Biochemist: The target is an RsmD-family RNA methyltransferase from Clostridioides difficile, possibly just one domain, and the binder is a nanobody.

Target: MKVLFLNLDFKTAIDKLKLQNSKFDIIFMDPPYYKNMFIEAIEKIDNSNLLNEDGIIVVEHDTNDLFPDKICKLEKTRDKKYGNTTLTFYKMEA

Starting nanobody: EVQLVESGGGVVQPGGSLRLSCVASRIFFIISIIAWYRQTPGNQRDWLATILRTGSTEYADSVKGRFTVSRDNAKNTVYLQMNSLRPEDTALYYCRDEILDYWGQGTLVTVSS

The two are predicted to dock like this:
């Protein structure tokens, strides 16, 4: 199992990982991202082929930020609200 | 293989305390988000508490102030400290890995005089 934790400088990190042909089973994205930065990061992850076919992207975000059901080839599989924090999950469409 | 094992359930009088343990068996613990749930017969599992990757905790209103979730990364263990127990807290208690969607087998808590 390969796990990636993304932070604010995700563009440089993703570009480097793409050149290495890296693939991950779980990619975490935690605060302090803004909603638009999360969406951009998810788009870049998909376009860079960083996610294994059965892999997941997990976004820990403010409950008030609403995320699309689909971003590129990735589909929201669930979200789980815990007070002011929500976990949203994306997976490659079947 | 990932497994979650709950323990610490038992019979306790109203007003008493119990500490439940959820032990993960592998390195998956370092990436896990563990939540506690409980279930009474004929009902769905109710969420109680979650410890997030950041170390932050969230609680259902029904247990806030009485239950405390914590984790010990050295032991791959998440705890649920339950204080001021009431008969309505009688249930089968489960831990769940919210990332990998695994459930433990459950541990029974009975609160009765």
């Amino acid at each position: 199992m390969k796990v990636l934790f993304l932070n604010l400088d995700f563009k440089t990190a993703i570009d480097k990982l793409k050149l290495q042909n890296s693939k991950f089973d779980i990619i975490f994205m935690d605060p302090p991202y803004y909603k638009n930065m999360f969406i951009e990061a998810i788009e870049k992850i998909d376009n860079s082929n960083l996610l294994n076919e059965d892999g997941i992207i997990v976004v820990e975000h403010d409950t008030n930020d609403l995320f699309p059901d689909k971003i590129c080839k990735l589909e929201k599989t669930r979200d789980k609200k815990y007070g002011n924090t929500t976990l949203t999950f994306y997976k490659m469409e079947a | 293989e990932v497994q979650l094992v709950e323990s610490g359930g038992g019979v306790v009088q109203p007003g008493g305390s119990l500490r439940l343990s959820c032990v993960a068996s592998r390195i998956f613990f370092i990436i896990s988000i563990i939540a506690w749930y409980r279930q009474t017969p004929g009902n769905q599992r109710d969420w109680l508490a979650t410890i997030l990757r950041t170390g932050s905790t969230e609680y259902a209103d029904s247990v806030k102030g009485r239950f405390t979730v914590s984790r010990d990364n050295a032991k791959n263990t998440v705890y649920l400290q339950m204080n001021s127990l009431r008969p309505e807290d009688t249930a089968l208690y489960y831990c769940r890995d919210e990332i990998l969607d695994y459930w433990g087998q459950g541990t029974l808590v009975t609160v009765s005089s």

What is the site like?

Structural biologist: It is mostly strands, with hydrophobic target residues such as Phe5, Ile26, Phe28 and Leu87, acidic Asp30 and Glu60, and a stretch bearing Arg78, Lys80 and Tyr82. Numbering is sequential, not antibody-style. Every structure and binding effect here is computed, not measured.

Biochemist: Take Ile30Arg, Glu98Asp and Asp101Glu in the binder. In CDR1, Ile30 has no steady partner; in CDR3, Glu98 hydrogen-bonds to target Arg78 and Tyr82, and Asp101 grazes Arg78. Is the predicted grip weaker or stronger?

Structural biologist: Stronger, so this becomes the parent sequence. Arg30 meets target Phe5, while Asp98 and Glu101 add salt bridges to Lys80 and Arg78. The new lengths may align the charges better, though no replacement is isolated.

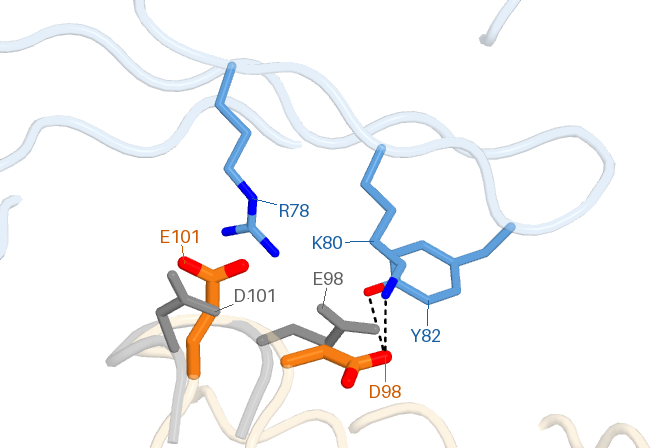
Glu98Asp and Asp101Glu by target Arg78, Lys80 and Tyr82, with old side chains gray, new ones orange and target residues blue. In every panel, a dashed line is a polar contact in that particular model; a bond that most other predictions lack is treated as absent in the text.

Biochemist: Binder Ile27 touches target Val3, and Leu52 in CDR2 touches Tyr82. Where does Ile27Val with Leu52Ile land against the parent sequence?

Structural biologist: Below it in predicted binding. No reliable pose emerges, so contacts cannot explain why.

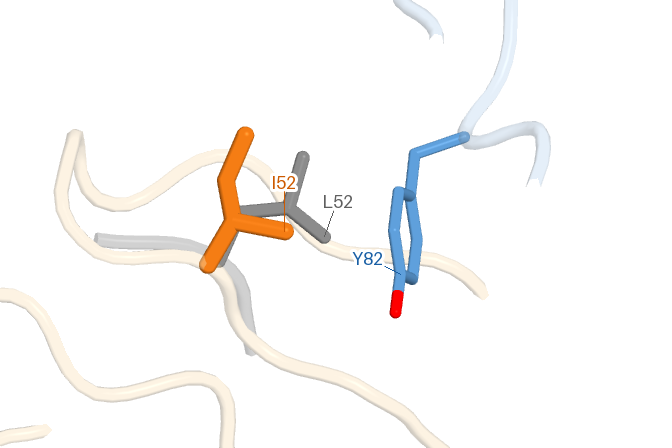
Leu52Ile beside target Tyr82.

Biochemist: Binder Thr50 rests on target Tyr82, and Asp98 bridges to Lys80. Which way does predicted binding move with Thr50Ser and Asp98Met?

Structural biologist: Sharply downward, with no trustworthy pose. Methionine cannot form that salt bridge, which may contribute.

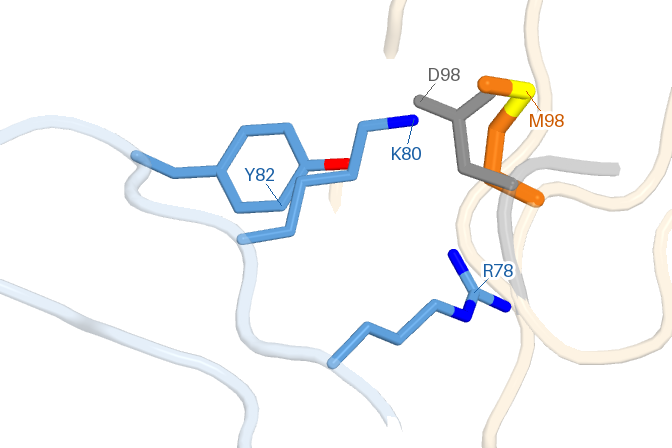
Asp98Met near target Arg78, Lys80 and Tyr82.

Biochemist: Binder Arg53 pairs with target Asp30 and Glu60, Glu58 brushes Gly83, and Leu100 contacts Ile26. Do Arg53Lys, Glu58Asp and Leu100Ala loosen or tighten the modelled grip?

Structural biologist: They loosen it greatly, leaving the placement uncertain. All three shorten side chains, perhaps costing reach.

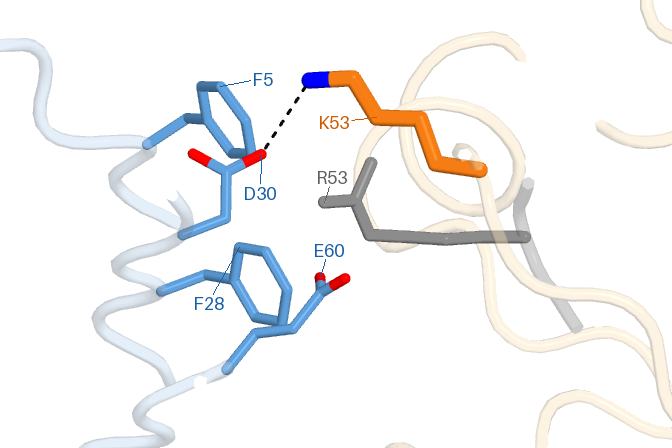
Arg53Lys near target Phe5, Phe28, Asp30 and Glu60.

Biochemist: Where do Leu100Ile and Glu101Asp land, given those residues' contacts with target Ile26 and Arg78?

Structural biologist: On par computationally, so the parent sequence stays. Ile100 shifts to target Met1 and Asp101 loses its salt bridge, which is apparently dispensable here.

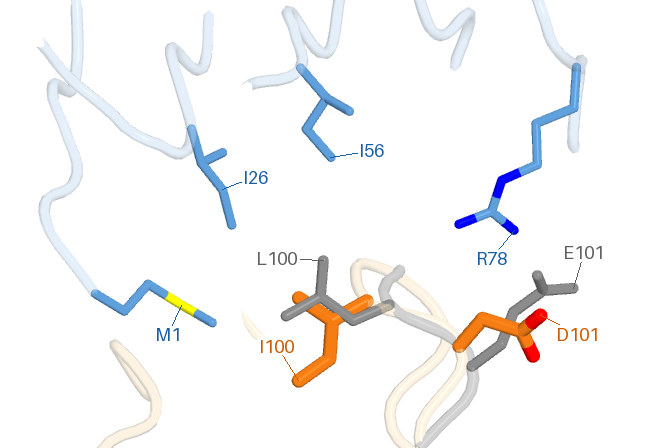
Leu100Ile and Glu101Asp with target Met1, Ile26, Ile56 and Arg78.

Biochemist: Arg53Tyr and Glu58Gln replace the partner of target Asp30 and Glu60 and the residue skimming Gly83. Which way does computed binding go?

Structural biologist: Upward, and both carry forward. Tyr53 lies against target Phe28 and hydrogen-bonds to Glu60, while Gln58 reaches Tyr82. Packing plus a hydrogen bond may stand in for the salt bridges.

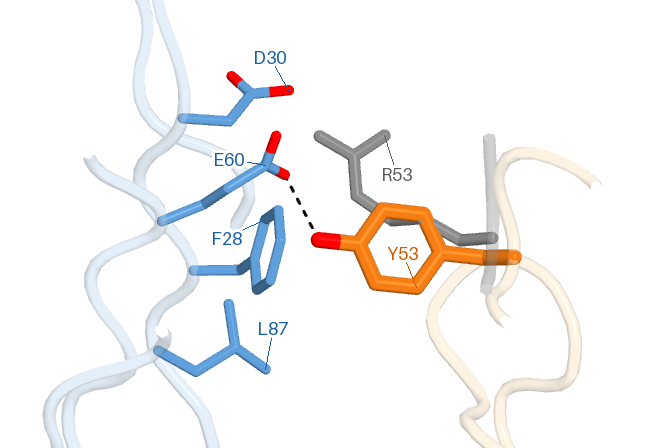
Arg53Tyr among target Phe28, Asp30, Glu60 and Leu87.

Biochemist: Binder Ile31 contacts target Phe5 and Phe28, and Gln58 contacts Tyr82. Do Ile31Phe and Gln58Glu weaken or strengthen the predicted hold?

Structural biologist: They weaken it, although Glu58 hydrogen-bonds to the target's Gly83 backbone. Phe31 loses target Phe28 and Arg30 leaves Phe5, so a rigid ring may fit poorly.

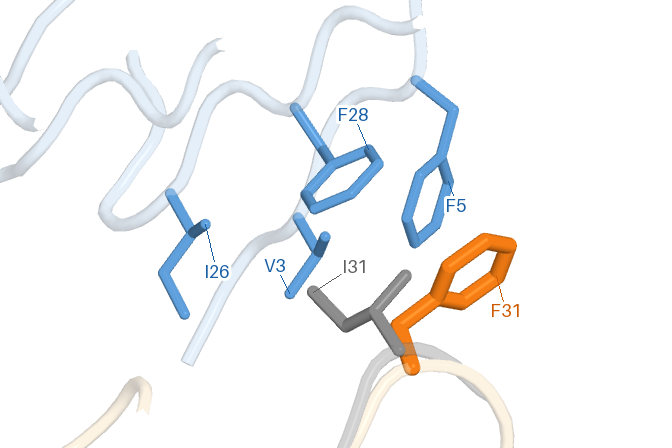
Ile31Phe near target Val3, Phe5, Ile26 and Phe28.

Biochemist: Where do Arg30Glu, Tyr53Ile and Asp98Asn land? The old residues engage target Phe5, Glu60 and Lys80, respectively.

Structural biologist: Far below in the predictions, without a dependable pose. Ile53 cannot hydrogen-bond through its side chain and Asn98 lacks charge, but the cause is unresolved.

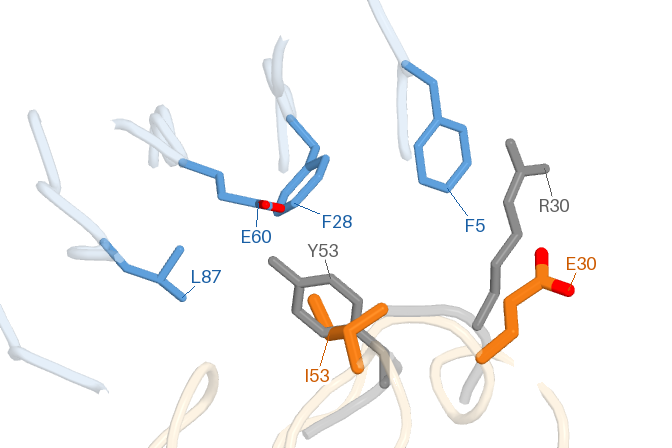
Tyr53Ile and Arg30Glu laid onto the earlier pose, with target Phe5, Phe28, Glu60 and Leu87.

Biochemist: Binder Asp98 bridges to target Lys80, and Leu100 touches Met1 and Ile26. Where does modelled binding head with Asp98Glu and Leu100Phe?

Structural biologist: Steeply downward. The pose shifts, Glu98 loses the bridge and Phe100 keeps only Met1. The extra bulk may displace the loop.

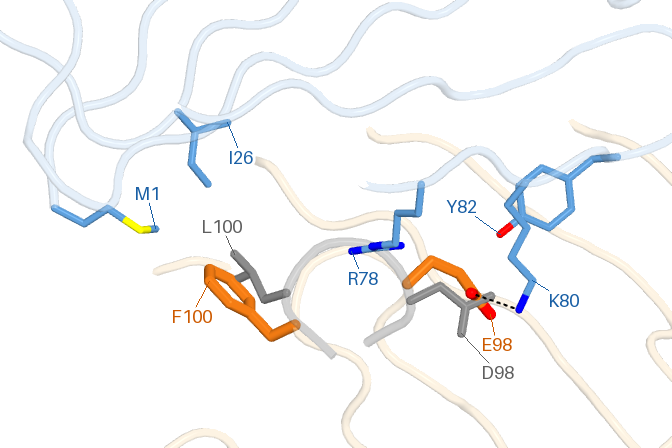
Asp98Glu and Leu100Phe with target Met1, Ile26, Arg78, Lys80 and Tyr82.

Biochemist: Binder Phe28 touches target Val3, Arg30 touches Phe5, and Tyr53 hydrogen-bonds to Glu60. Is the expected grip weaker or stronger with Phe28Lys, Arg30Thr and Tyr53Trp?

Structural biologist: Much weaker. Trp53 packs broadly but loses that hydrogen bond, and Lys28 and Thr30 find no steady partners. The binder shifts, breaking the bridge from Asp98 to target Lys80, perhaps to accommodate tryptophan.

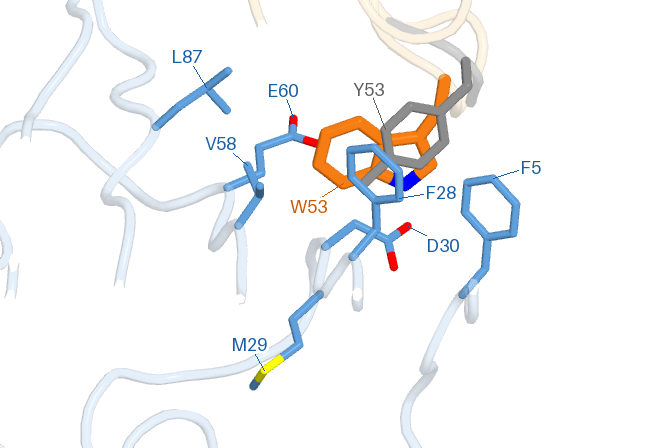
Tyr53Trp, with the old binder laid onto the new pose, near target Phe5, Phe28, Asp30 and Glu60.

Biochemist: Binder Ile33 contacts target Tyr82 and Leu87, while Tyr53 contacts Phe28 and Glu60. Where does Ile33Pro with Tyr53Arg land?

Structural biologist: Above the parent sequence in predicted binding, and replaces it. Pro33 keeps both contacts, and Arg53 restores salt bridges to target Asp30 and Glu60. Proline may stiffen CDR1, though its share is unknown.

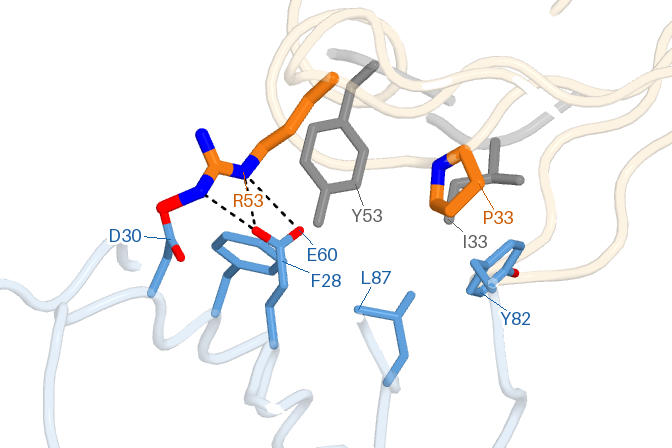
Tyr53Arg and Ile33Pro with target Phe28, Asp30, Glu60, Tyr82 and Leu87.

Biochemist: Binder Asp98 holds target Arg78, Lys80 and Tyr82, and Glu101 leans on Arg78. How do Asp98Glu and Glu101Tyr move predicted binding?

Structural biologist: It stays flat, and neither is kept. Glu98 retains only its backbone bond to target Arg78. Tyr101 hydrogen-bonds to that arginine too, possibly compensating.

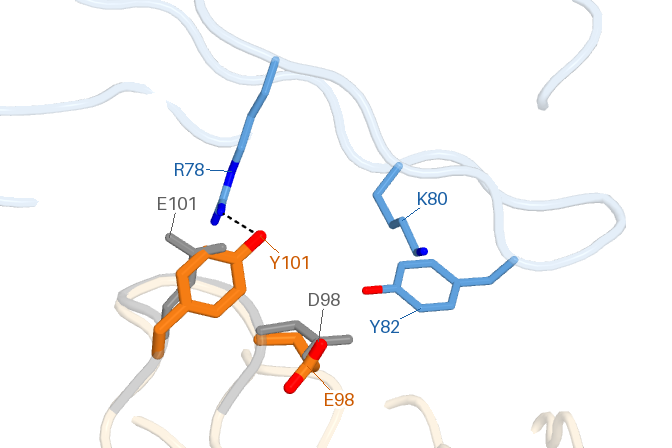
Asp98Glu and Glu101Tyr by target Arg78, Lys80 and Tyr82.

Biochemist: Binder Phe28 touches target Met1, and Ile31 touches target Phe5 and Phe28. Do Phe28Ile and Ile31Met loosen or tighten the computed grip?

Structural biologist: They tighten it, giving a new parent sequence. Ile28 has no steady partner, but Met31 keeps both rings and adds target Ile26. Its flexible chain may follow this hydrophobic surface better.

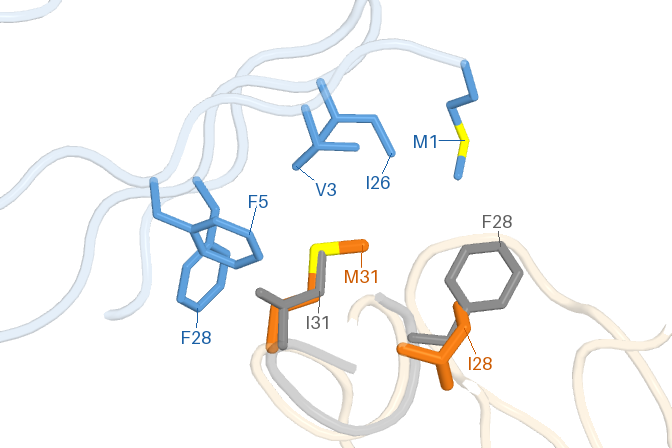
Ile31Met and Phe28Ile near target Met1, Val3, Phe5, Ile26 and Phe28.

Biochemist: Binder Leu52 contacts target Tyr82 and Thr85, and Asp98 engages Arg78, Lys80 and Tyr82. Where does Leu52Ala with Asp98Glu land?

Structural biologist: Far below, as modelled. Ala52 loses Thr85, and Glu98 keeps only the Lys80 bridge. A weakened hold around Tyr82 is a plausible cause.

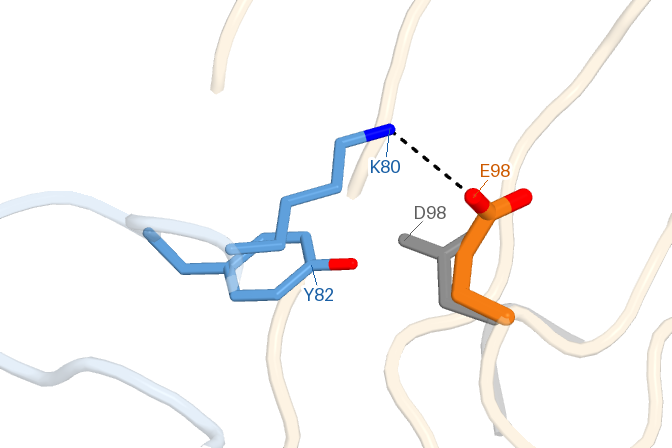
Asp98Glu beside target Lys80 and Tyr82.

Biochemist: Binder Ile99 nestles against target Phe28, Val58, Leu87 and Phe89, and Leu100 against Met1 and Ile26. Which direction does predicted binding take with Ile99Thr and Leu100Ile?

Structural biologist: Sharply downward. Thr99 retains just a backbone bond to target Arg78, and Ile100 only grazes Ile26. Leu100Ile was tolerated in an earlier variant, so suspicion falls on the smaller, polar threonine.

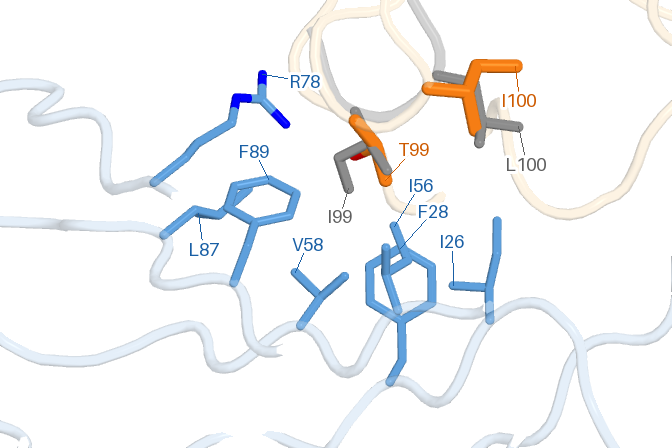
Ile99Thr and Leu100Ile among target Ile26, Phe28, Val58, Leu87 and Phe89.

Biochemist: Binder Arg30 rests on target Phe5, and Arg53 pairs with Asp30 and Glu60. Do Arg30Ser and Arg53Leu weaken or strengthen the modelled hold?

Structural biologist: They weaken it greatly. Ser30 loses contact, and Leu53 touches target Phe5 and Phe28 but offers the acids no polar partner, a likely cost.

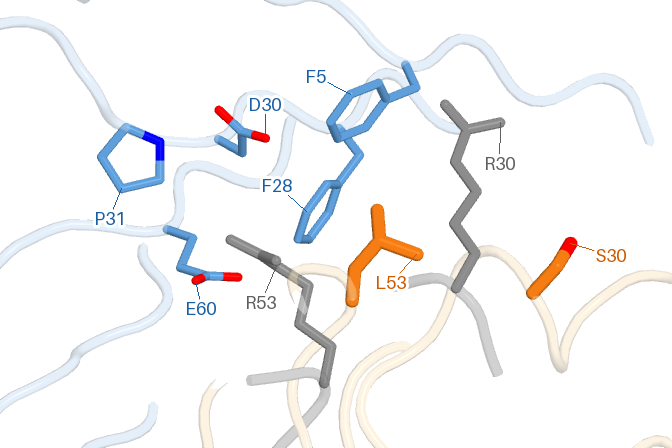
Arg53Leu and Arg30Ser near target Phe5, Phe28, Asp30 and Glu60.

Biochemist: Where do Arg53Lys and Asp98Ser land? The old residues bridge to the target's acidic pair and Lys80, respectively.

Structural biologist: Below, by prediction. Lys53 keeps its bridges, while Ser98 hydrogen-bonds to target Lys80 and Tyr82. Losing aspartate's charge may matter, even though Glu101 now pairs with Lys80.

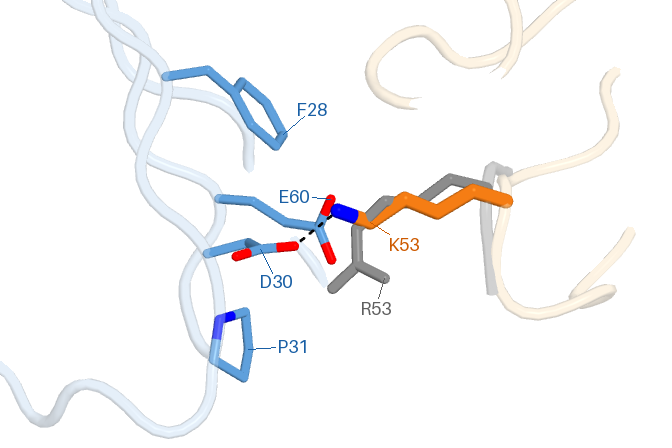
Arg53Lys by target Phe28, Asp30, Pro31 and Glu60.

Biochemist: Binder Leu52 and Gln58 both touch target Tyr82, with Leu52 also on Thr85. Which way does computed binding move with Leu52Ile and Gln58Tyr?

Structural biologist: Essentially nowhere, so the parent sequence stands. Ile52 preserves those contacts, while Tyr58 adds target Gly83 and a hydrogen bond to Tyr82's backbone. This edge seems accommodating.

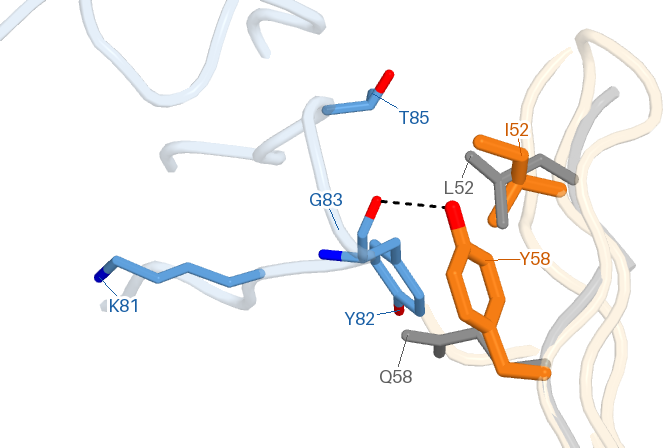
Leu52Ile and Gln58Tyr near target Lys81, Tyr82, Gly83 and Thr85.

Biochemist: Binder Arg30, Gln58 and Glu101 meet target Phe5, Tyr82 and Arg78, respectively. Is the predicted grip weaker or stronger with Arg30Met, Gln58Asn and Glu101Asp?

Structural biologist: Much weaker. Asp101 keeps the salt bridge, so the likelier causes are Met30 leaving Phe5 and the shorter Asn58 scarcely reaching Tyr82.

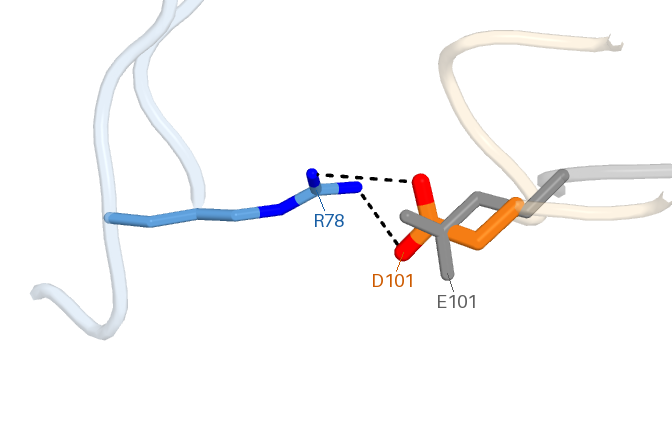
Glu101Asp beside target Arg78.

Biochemist: Which design comes out best overall?

Structural biologist: The one carrying Phe28Ile, Ile30Arg, Ile31Met, Ile33Pro, Glu58Gln, Glu98Asp and Asp101Glu, with Arg53 restored. It is predicted to bind far better than the start, with a confidently modelled interface.

Its sequence: EVQLVESGGGVVQPGGSLRLSCVASRIIFRMSPIAWYRQTPGNQRDWLATILRTGSTQYADSVKGRFTVSRDNAKNTVYLQMNSLRPEDTALYYCRDDILEYWGQGTLVTVSS

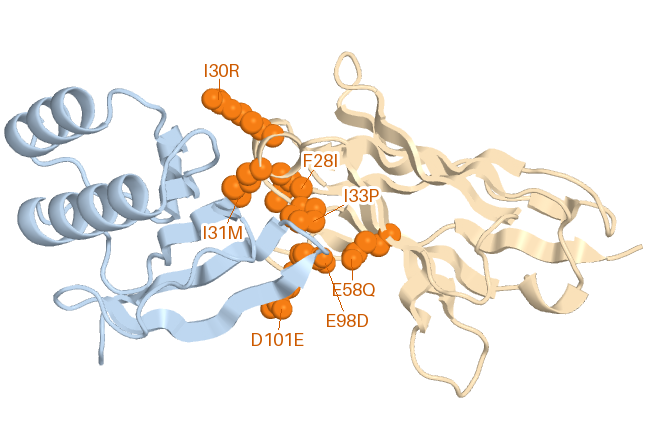
The final complex, with the target pale blue, the binder pale orange and side chains differing from the start as orange spheres.

Biochemist: What does this target want from a binder?

Structural biologist: The predictions favor aliphatic side chains over its hydrophobic strands: binder Ile99 against target Phe28, Val58, Leu87 and Phe89, Met31 across Phe5, Ile26 and Phe28, and Leu100 by Met1 and Ile26. Binder Pro33, Thr50, Leu52 and Gln58 gather around target Tyr82.

They also favor well-placed polar partners. Binder position 53 suits arginine, or tyrosine in one setting, facing target Glu60. Asp98 suits target Lys80 and Tyr82, while position 101, by Arg78, is more forgiving. Binder Arg30 is worth keeping on target Phe5, since every variant replacing it fares far worse.

Because replacements come in groups, the warnings are inferences: avoid a small polar residue at binder position 99, an uncharged one at 98, leucine, isoleucine or tryptophan at 53, alanine at 52 or 100, and phenylalanine at 31 or 100.